# Nanobody variants against endoribonuclease YbeY

Target, endoribonuclease YbeY from the Parcubacteria group: MDAAAKRLRISYKKIKDEVLGKEYDLSLAFLSASEMRDVTIRTKNKDKVSNVLSFPLSKTSGEILICRKAAAPFSVGYLFIHGLFHLKGFKHGVRMETQERRILKQFKLRMHEQNSHRN

Starting nanobody, numbered sequentially along the chain rather than by an antibody scheme: QVQLQESGGGLVQPGSSLRLSCAASGFFVFAAQYHWVRQAPGKGPEWVSSIDGLGGTINYATSVKGRFSISRDNPSKTLYLQMNSLRPEDSAVYYCAASYKRLTPEELLSGGYRGQGTQVTVSS

Predicted starting complex, target first:
């Protein structure tokens, strides 16, 4: 288990409950690059490795898929929050970004991974 | 983790029908592809059918096309295989499996998420 997943293990449920509510049935899975590529082809008709995908399945259920190998420069925590707001019905834009920053601050998470090998 | 459990197998005569079920449990269901794979004694695994959980794309092996029908019920997390006009060569252990990527039949049974299998025997 990599360090990013370990840092978020105890927080995933709390973050989900804050954004979507306790009754929301969320599925979270971490995929390899090849798995995410196949899902991206099948669901978006694009031949690439997505970093995060969200699938709303009902008003009270959904699925988030994350590929750690495609995450950089973003943290896994940010990708998870990003996926939650997509499930909540937000579109990319200032309103979504404002909500993402609020949750990042509340849970003391960074949007980007720290680049330690260069500096 | 996803757990899969097959049921509905049995001993039937040629020309009969059977409906296999595969109940999924766990958190990983909707973006996956679901498959039926069968294996007869002394033979390698053979892919039978697949269904994409979100896109609804369905594919069949040539040997079963027109006779078998795959479906899924997302609320109950259950996969089905309706098998009509059964033949002795359809006799096998039938497994359901799940994957997020394209896998060979051998990979589905050895490295993917799959159940324990249900025996189908078609014999006069």
């Amino acid at each position: 288990m990599d360090a990013a997943a370990k840092r978020l293990r105890i927080s995933y449920k709390k973050i989900k409950d804050e954004v979507l509510g306790k009754e929301y049935d969320l599925s979270l899975a971490f995929l390899s690059a090849s798995e995410m590529r196949d899902v991206t082809i099948r669901t978006k008709n694009k031949d690439k490795v997505s970093n995060v995908l969200s699938f709303p399945l009902s008003k009270t259920s959904g699925e988030i898929l994350i590929c750690r190998k495609a995450a950089a420069p973003f943290s896994v925590g940010y990708l998870f929050i990003h996926g939650l707001f997509h499930l909540k019905g937000f579109k990319h834009g200032v309103r979504m970004e404002t909500q993402e920053r609020r949750i990042l601050k509340q849970f003391k998470l960074r949007m980007h991974e720290q680049n330690s090998h260069r500096n | 983790q996803v757990q899969l459990q097959e049921s509905g197998g049995g001993l039937v005569q040629p020309g009969s029908s059977l409906r296999l079920s595969c109940a999924a449990s766990g958190f990983f269901v909707f973006a996956a592809q679901y498959h039926w794979v069968r294996q007869a004694p002394g033979k390698g695994p053979e892919w039978v059918s697949s269904i994409d959980g979100l896109g609804g794309t369905i594919n069949y092996a040539t040997s079963v096309k027109g006779r078998f029908s795959i479906s899924r019920d997302n609320p109950s997390k259950t996969l089905y295989l309706q098998m009509n006009s059964l033949r002795p060569e359809d006799s096998a252990v039938y497994y359901c499996a799940a994957s997020y990527k394209r896998l060979t039949p051998e990979e589905l049974l050895s490295g993917g998420y799959r159940g324990q299998g249900t025996q189908v025997t078609v014999s006069s």

Every structure and outcome below reflects a computed view of the interface, not a laboratory measurement.

## Round 1: F30Y

F30Y, in the binder's CDR1, was computed to be neutral, leaving the starting design as the running best. Like phenylalanine, tyrosine lay against target L57 and hydrogen-bonded through its backbone to target E63. It also leaned on E63, with no evident benefit.

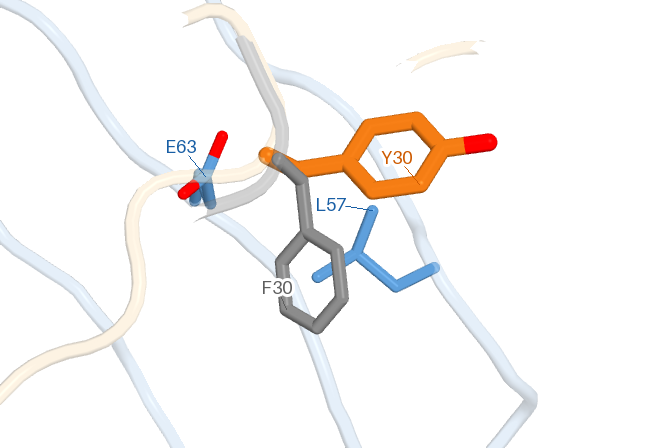
F30Y, with the old side chain in gray, the new one in orange and target L57 and E63 in blue. Each close-up shows one of several predicted models, with close polar atoms joined by dashes; only those that persist from model to model count as bonds in the text.

## Round 2: F28H

The CDR1 mutation F28H made no appreciable computed difference and was not kept. Phenylalanine had only grazed target S27, whereas histidine formed a backbone hydrogen bond to it, hydrogen-bonded to target D25 and rested against target D25 and L57. A polar ring suits an acidic neighbor, yet the added contacts brought no advantage.

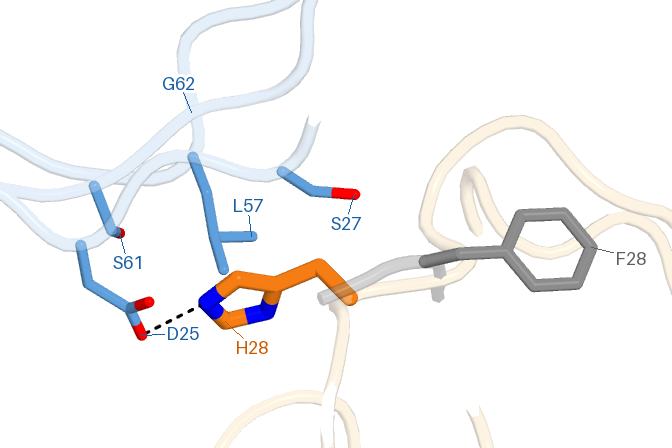
F28H near target D25, S27 and L57, with the old binder laid onto the new pose.

## Round 3: L54W

In CDR2, L54W was computed to be neutral and was set aside. Leucine had touched target F55, while the larger indole met target T43. Binder V29 and F30 gained contact with target L57 and F55, respectively, but binder D52 lost its salt bridge to target R42. Gains and losses may have canceled.

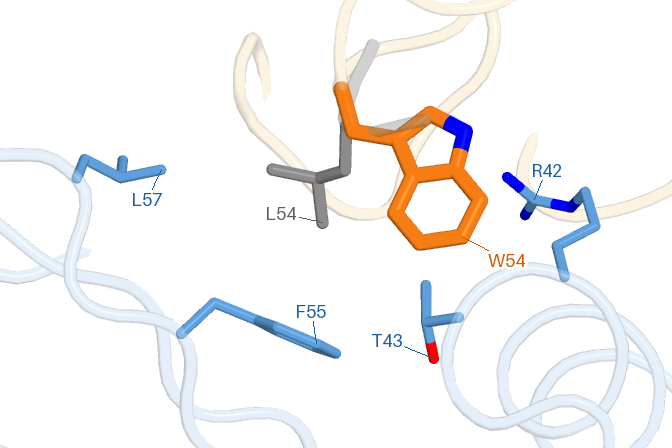
L54W beside target R42, T43, F55 and L57.

## Round 4: V29R+D52W+L54Y

V29R+D52W+L54Y came out level with the running best in the prediction and was not adopted. In CDR1, arginine replaced valine's faint contact with target E63 by hydrogen bonds to target S27 and the backbone of target L28. In CDR2, W52 lay against target R42 in place of the salt bridge, and Y54 met target T43 instead of F55. Binder Q33 lost contact with R42. The salt bridge thus seemed dispensable in this combination.

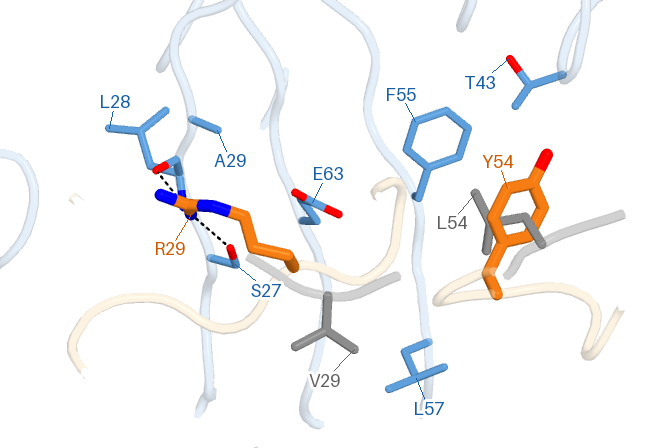
V29R and L54Y among target S27, L28, T43, F55 and E63.

## Round 5: D52F

On its own, D52F was computed to be unfavorable and was discarded. It removed the CDR2 carboxylate paired with target R42, and the binder could no longer be placed reliably. Because rounds 3 and 4 had tolerated losing that bridge, the broken pair was an incomplete explanation. Phenylalanine may have lacked the compensating contacts of those variants.

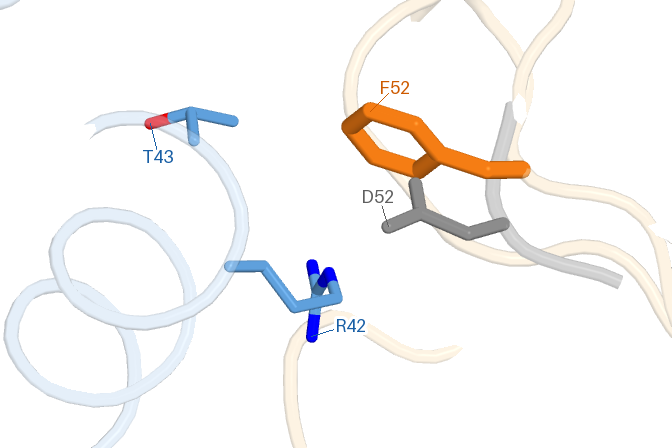
D52F next to target R42 and T43.

## Round 6: F28S+L54V+Y100D

The computed effect of F28S+L54V+Y100D was unfavorable, and the starting design stayed in place. Binder F28 had skimmed target S27, and L54 had rested on target F55. In CDR3, Y100 had nestled against target L31, E35, V39 and L65, with a hydrogen bond to target E63 and a backbone one to target R42. Its loss was the likeliest cause, although the variant gave no dependable pose and did not separate the mutations.

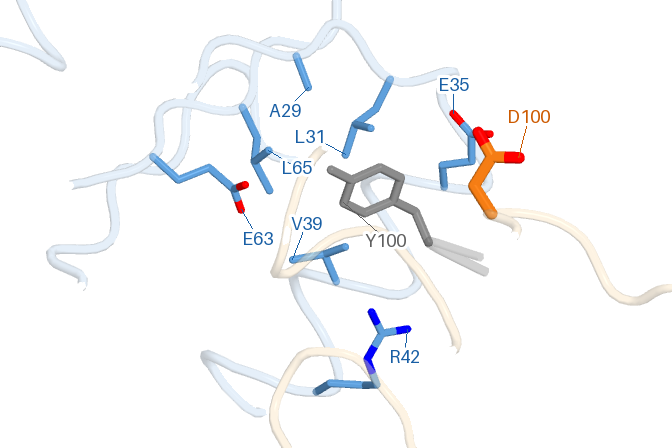
Y100D among target L31, E35, V39, R42, E63 and L65.

## Round 7: Y100D

Y100D alone was computed to be unfavorable and was rejected. Again no trustworthy pose emerged, so this mutation sufficed to unsettle the modelled complex. Aspartate probably could not cover the nonpolar patch of target L31, V39 and L65, and would have brought negative charge close to target E35 and E63.

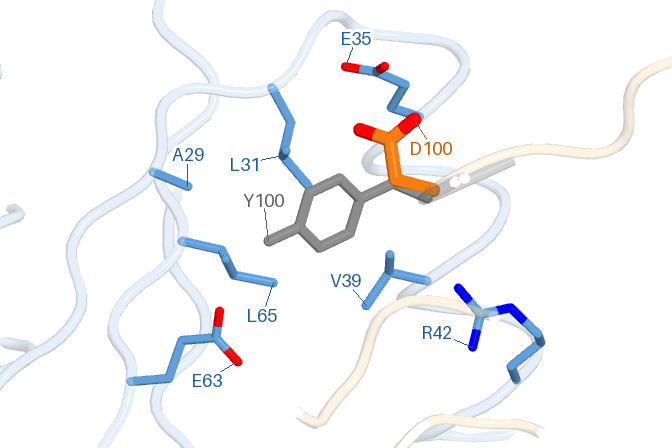
Y100D laid onto the earlier design's pose, near target L31, E35, V39, E63 and L65.

## Round 8: A31P

A31P, in CDR1, was unfavorable by computation and was dropped. Alanine had touched target F55 while its backbone hydrogen-bonded to target R42 and E63. Proline lacks an amide hydrogen and restricts the main chain, so it plausibly disrupted that arrangement, though the variant's pose was too uncertain to show how.

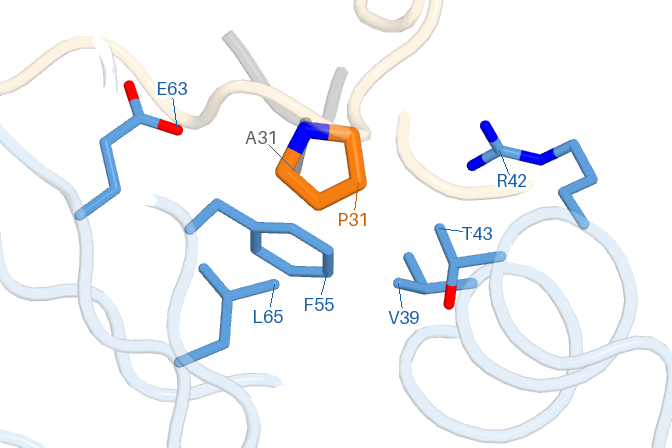
A31P beside target R42, F55 and E63.

## Round 9: Q33D

Q33D was computed to be unfavorable, and the running best stood. This CDR1 glutamine had lain along target R42, whereas the aspartate variant had no reliable placement. An acid might seem a natural partner for arginine, but the shorter side chain may have sacrificed packing without reaching a useful charge pair.

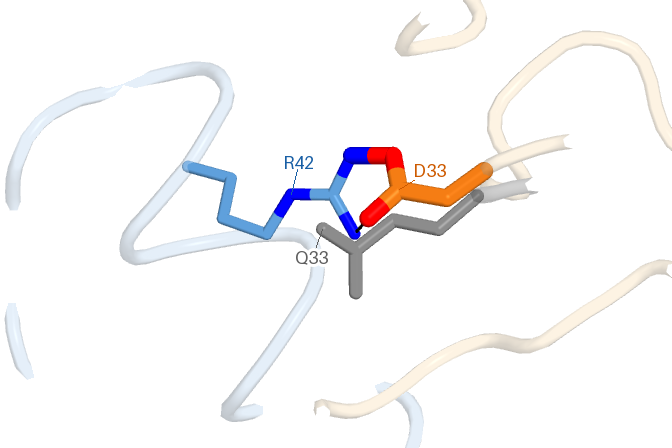
Q33D next to target R42.

## Round 10: F27N

F27N was computed to be strongly favorable and became the running best. The CDR1 phenylalanine had covered target S27, L28 and A29, while asparagine only brushed target L28, A29 and F30. Elsewhere, binder V29 reached target L65, binder F30 met target S27, and Y113 in CDR3 hydrogen-bonded to target E35. Binder Y100 lost its backbone bond to target R42, and K101 lost its hydrogen bond to target S34 and its packing against E35. Asparagine's own contacts hardly explained the gain; replacing the ring with a polar group may have let the loops settle differently.

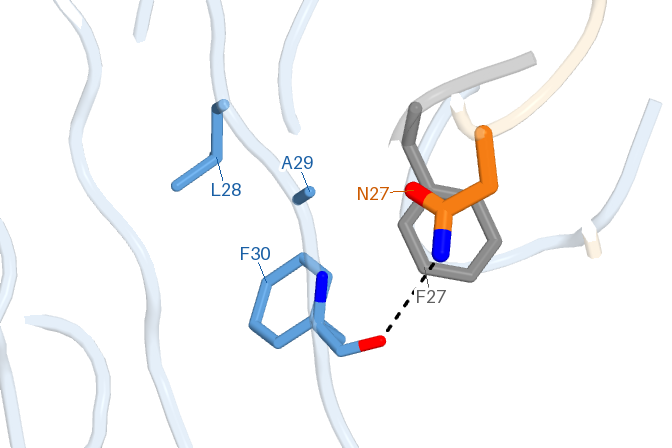
F27N near target L28, A29 and F30, with the old binder laid onto the new pose.

## Round 11: N27V

Against the new running best, N27V was computed to be strongly unfavorable, so asparagine stayed. Valine likewise made only glancing contact, here with target S27 and A29. Binder Y100 and K101 regained their hydrogen bonds to target R42 and S34, but binder F30 lost packing against target S27 and E63, and Y113 released target E35. This partial reversal suggested that smallness alone was insufficient, and that polarity or backbone preference mattered.

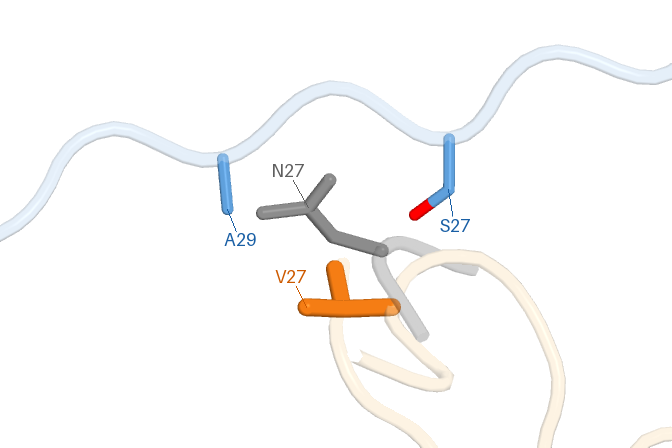
N27V near target S27 and A29, with the old binder laid onto the new pose.

## Round 12: N27I+F28Y+Y113N

N27I+F28Y+Y113N proved unfavorable in the computation and was not retained. Isoleucine made no persistent target contact, and Y28 skimmed target S27 and E63 as phenylalanine had. The shorter N113 gave up the hydrogen bond to target E35. Either that loss or another branched, nonpolar residue at position 27 could have contributed.

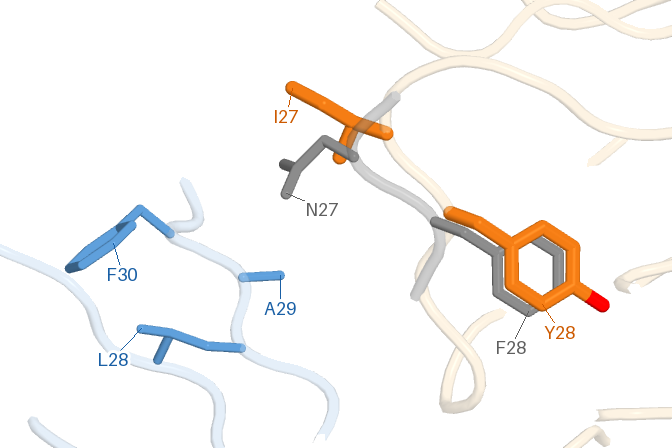
N27I and F28Y with target L28, A29 and F30.

## Round 13: F30L+A32R+L54F

F30L+A32R+L54F was computed to be unfavorable and was left behind. Binder F30 had touched target S27, L57 and E63, but in the shifted pose leucine kept only L57 and lost the backbone bond to E63. Binder R32, like alanine, scarcely met target R42, while F54 added target T43 to its F55 contact. Binder N27 packed against and hydrogen-bonded to target S27, V29 traded target L65 for E63, and Y113 lost target E35. The missing hydrogen bonds or the positive charge near R42 might have been responsible.

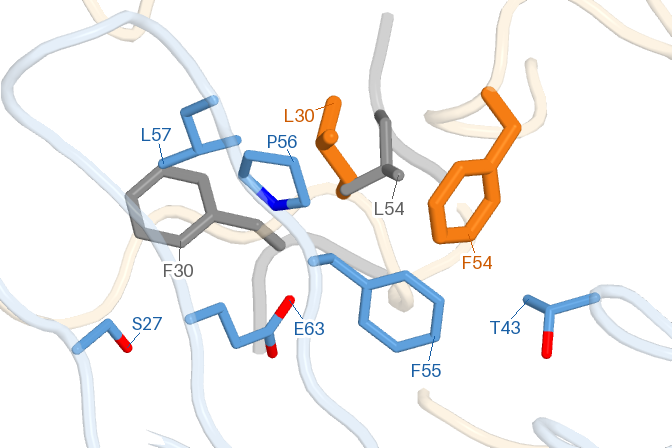
F30L and L54F among target S27, T43, F55, L57 and E63.

## Round 14: A31Y+D52Y+Y113R

For A31Y+D52Y+Y113R, the computed result was strongly unfavorable, and none of the mutations was kept. The running best had used binder A31 for backbone bonds to target R42 and E63, D52 for the salt bridge to R42, and Y113 for a hydrogen bond to target E35. No credible pose remained. Crowding by tyrosine at position 31 was one possible cause, but it was not tested alone.

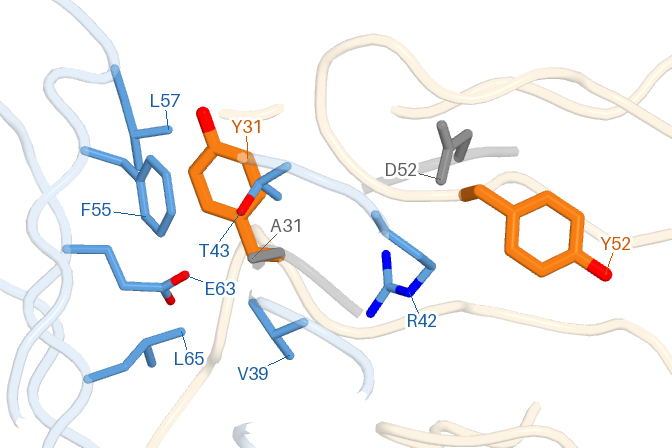
A31Y and D52Y near target R42, T43, F55 and E63.

## Round 15: N27S+D52E+Y100I

N27S+D52E+Y100I was computed to be unfavorable, leaving the F27N design ahead. Serine had no lasting target contact, while glutamate preserved the salt bridge and lay against target R42. Isoleucine kept target L31 and E35 and made a backbone bond to R42, but missed V39. Binder L54 gained target L57, whereas V29 lost target L65 and Y113 lost its bond to E35. Poorer nonpolar coverage or the removal of asparagine may have outweighed the gains.

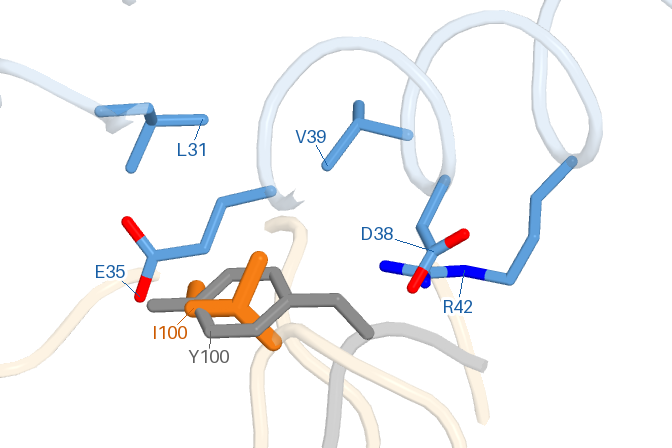
Y100I beside target L31, E35, V39 and R42.

## Round 16: V29M+F30L+A31G

The CDR1 combination V29M+F30L+A31G was computed to be strongly favorable and became the running best. As the pose shifted, M29 gave up valine's contact with target L65 and only grazed target E63. L30 lay against target F55, L57 and E63, leaving S27 but, unlike in round 13, keeping its backbone bond to E63. G31 lost alanine's contact with F55 yet retained the backbone bonds to target R42 and E63.

Binder N27, framework N74 and Y100 gained packing against target S27, L57 and A29, respectively, while Y113 lost its bond to target E35, which therefore appeared nonessential. Glycine may have made room for leucine beside F55, although no single mutation could be credited.

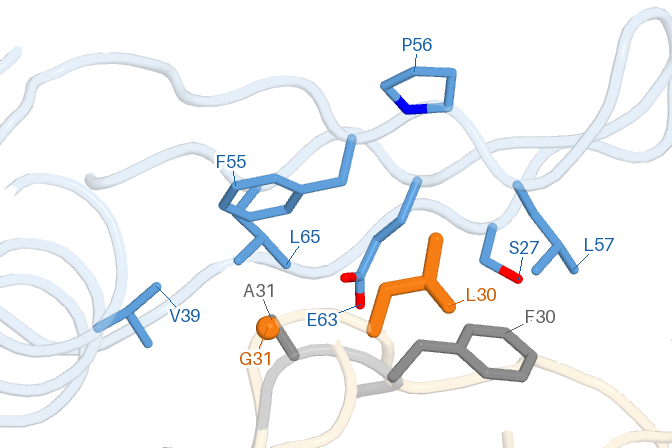
F30L and A31G among target S27, F55, L57 and E63.

## What the predictions favored

The best design overall, F27N+V29M+F30L+A31G, was computed to be far more favorable than the start and had a confidently predicted interface.

Its sequence: QVQLQESGGGLVQPGSSLRLSCAASGNFMLGAQYHWVRQAPGKGPEWVSSIDGLGGTINYATSVKGRFSISRDNPSKTLYLQMNSLRPEDSAVYYCAASYKRLTPEELLSGGYRGQGTQVTVSS

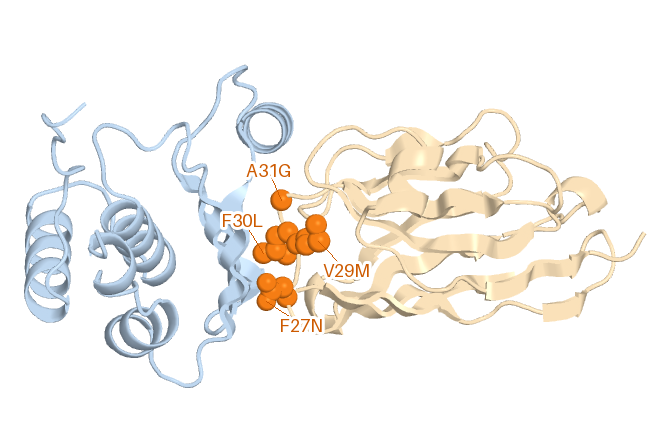
The whole final complex, with the target in pale blue, the binder in pale orange and side chains differing from the start as orange spheres.

The predictions favored a CDR1 fitted closely to the target's strands. This meant asparagine at binder position 27, a nonpolar side chain at 30 against target L57, and a very small residue at 31 whose backbone could bond to target R42 and E63. In the final pose, binder F28 also spread across target D25, S27, L57 and S61, and framework K77 formed a salt bridge with D25.

In CDR3, they favored tyrosine at 100, spanning the nonpolar patch around target L31, V39 and L65, with binder K101 and the R102 backbone engaging target D38. Binder Q33 remained against target R42, and L54 against target T43 and F55, where a larger aromatic residue was also tolerated.

The changes to avoid were phenylalanine or valine at binder position 27, proline at 31, aspartate at 33 or 100, and phenylalanine alone at 52. Extra contacts did not by themselves improve predicted binding; both large gains came from mutations within CDR1 that included replacing a bulky ring.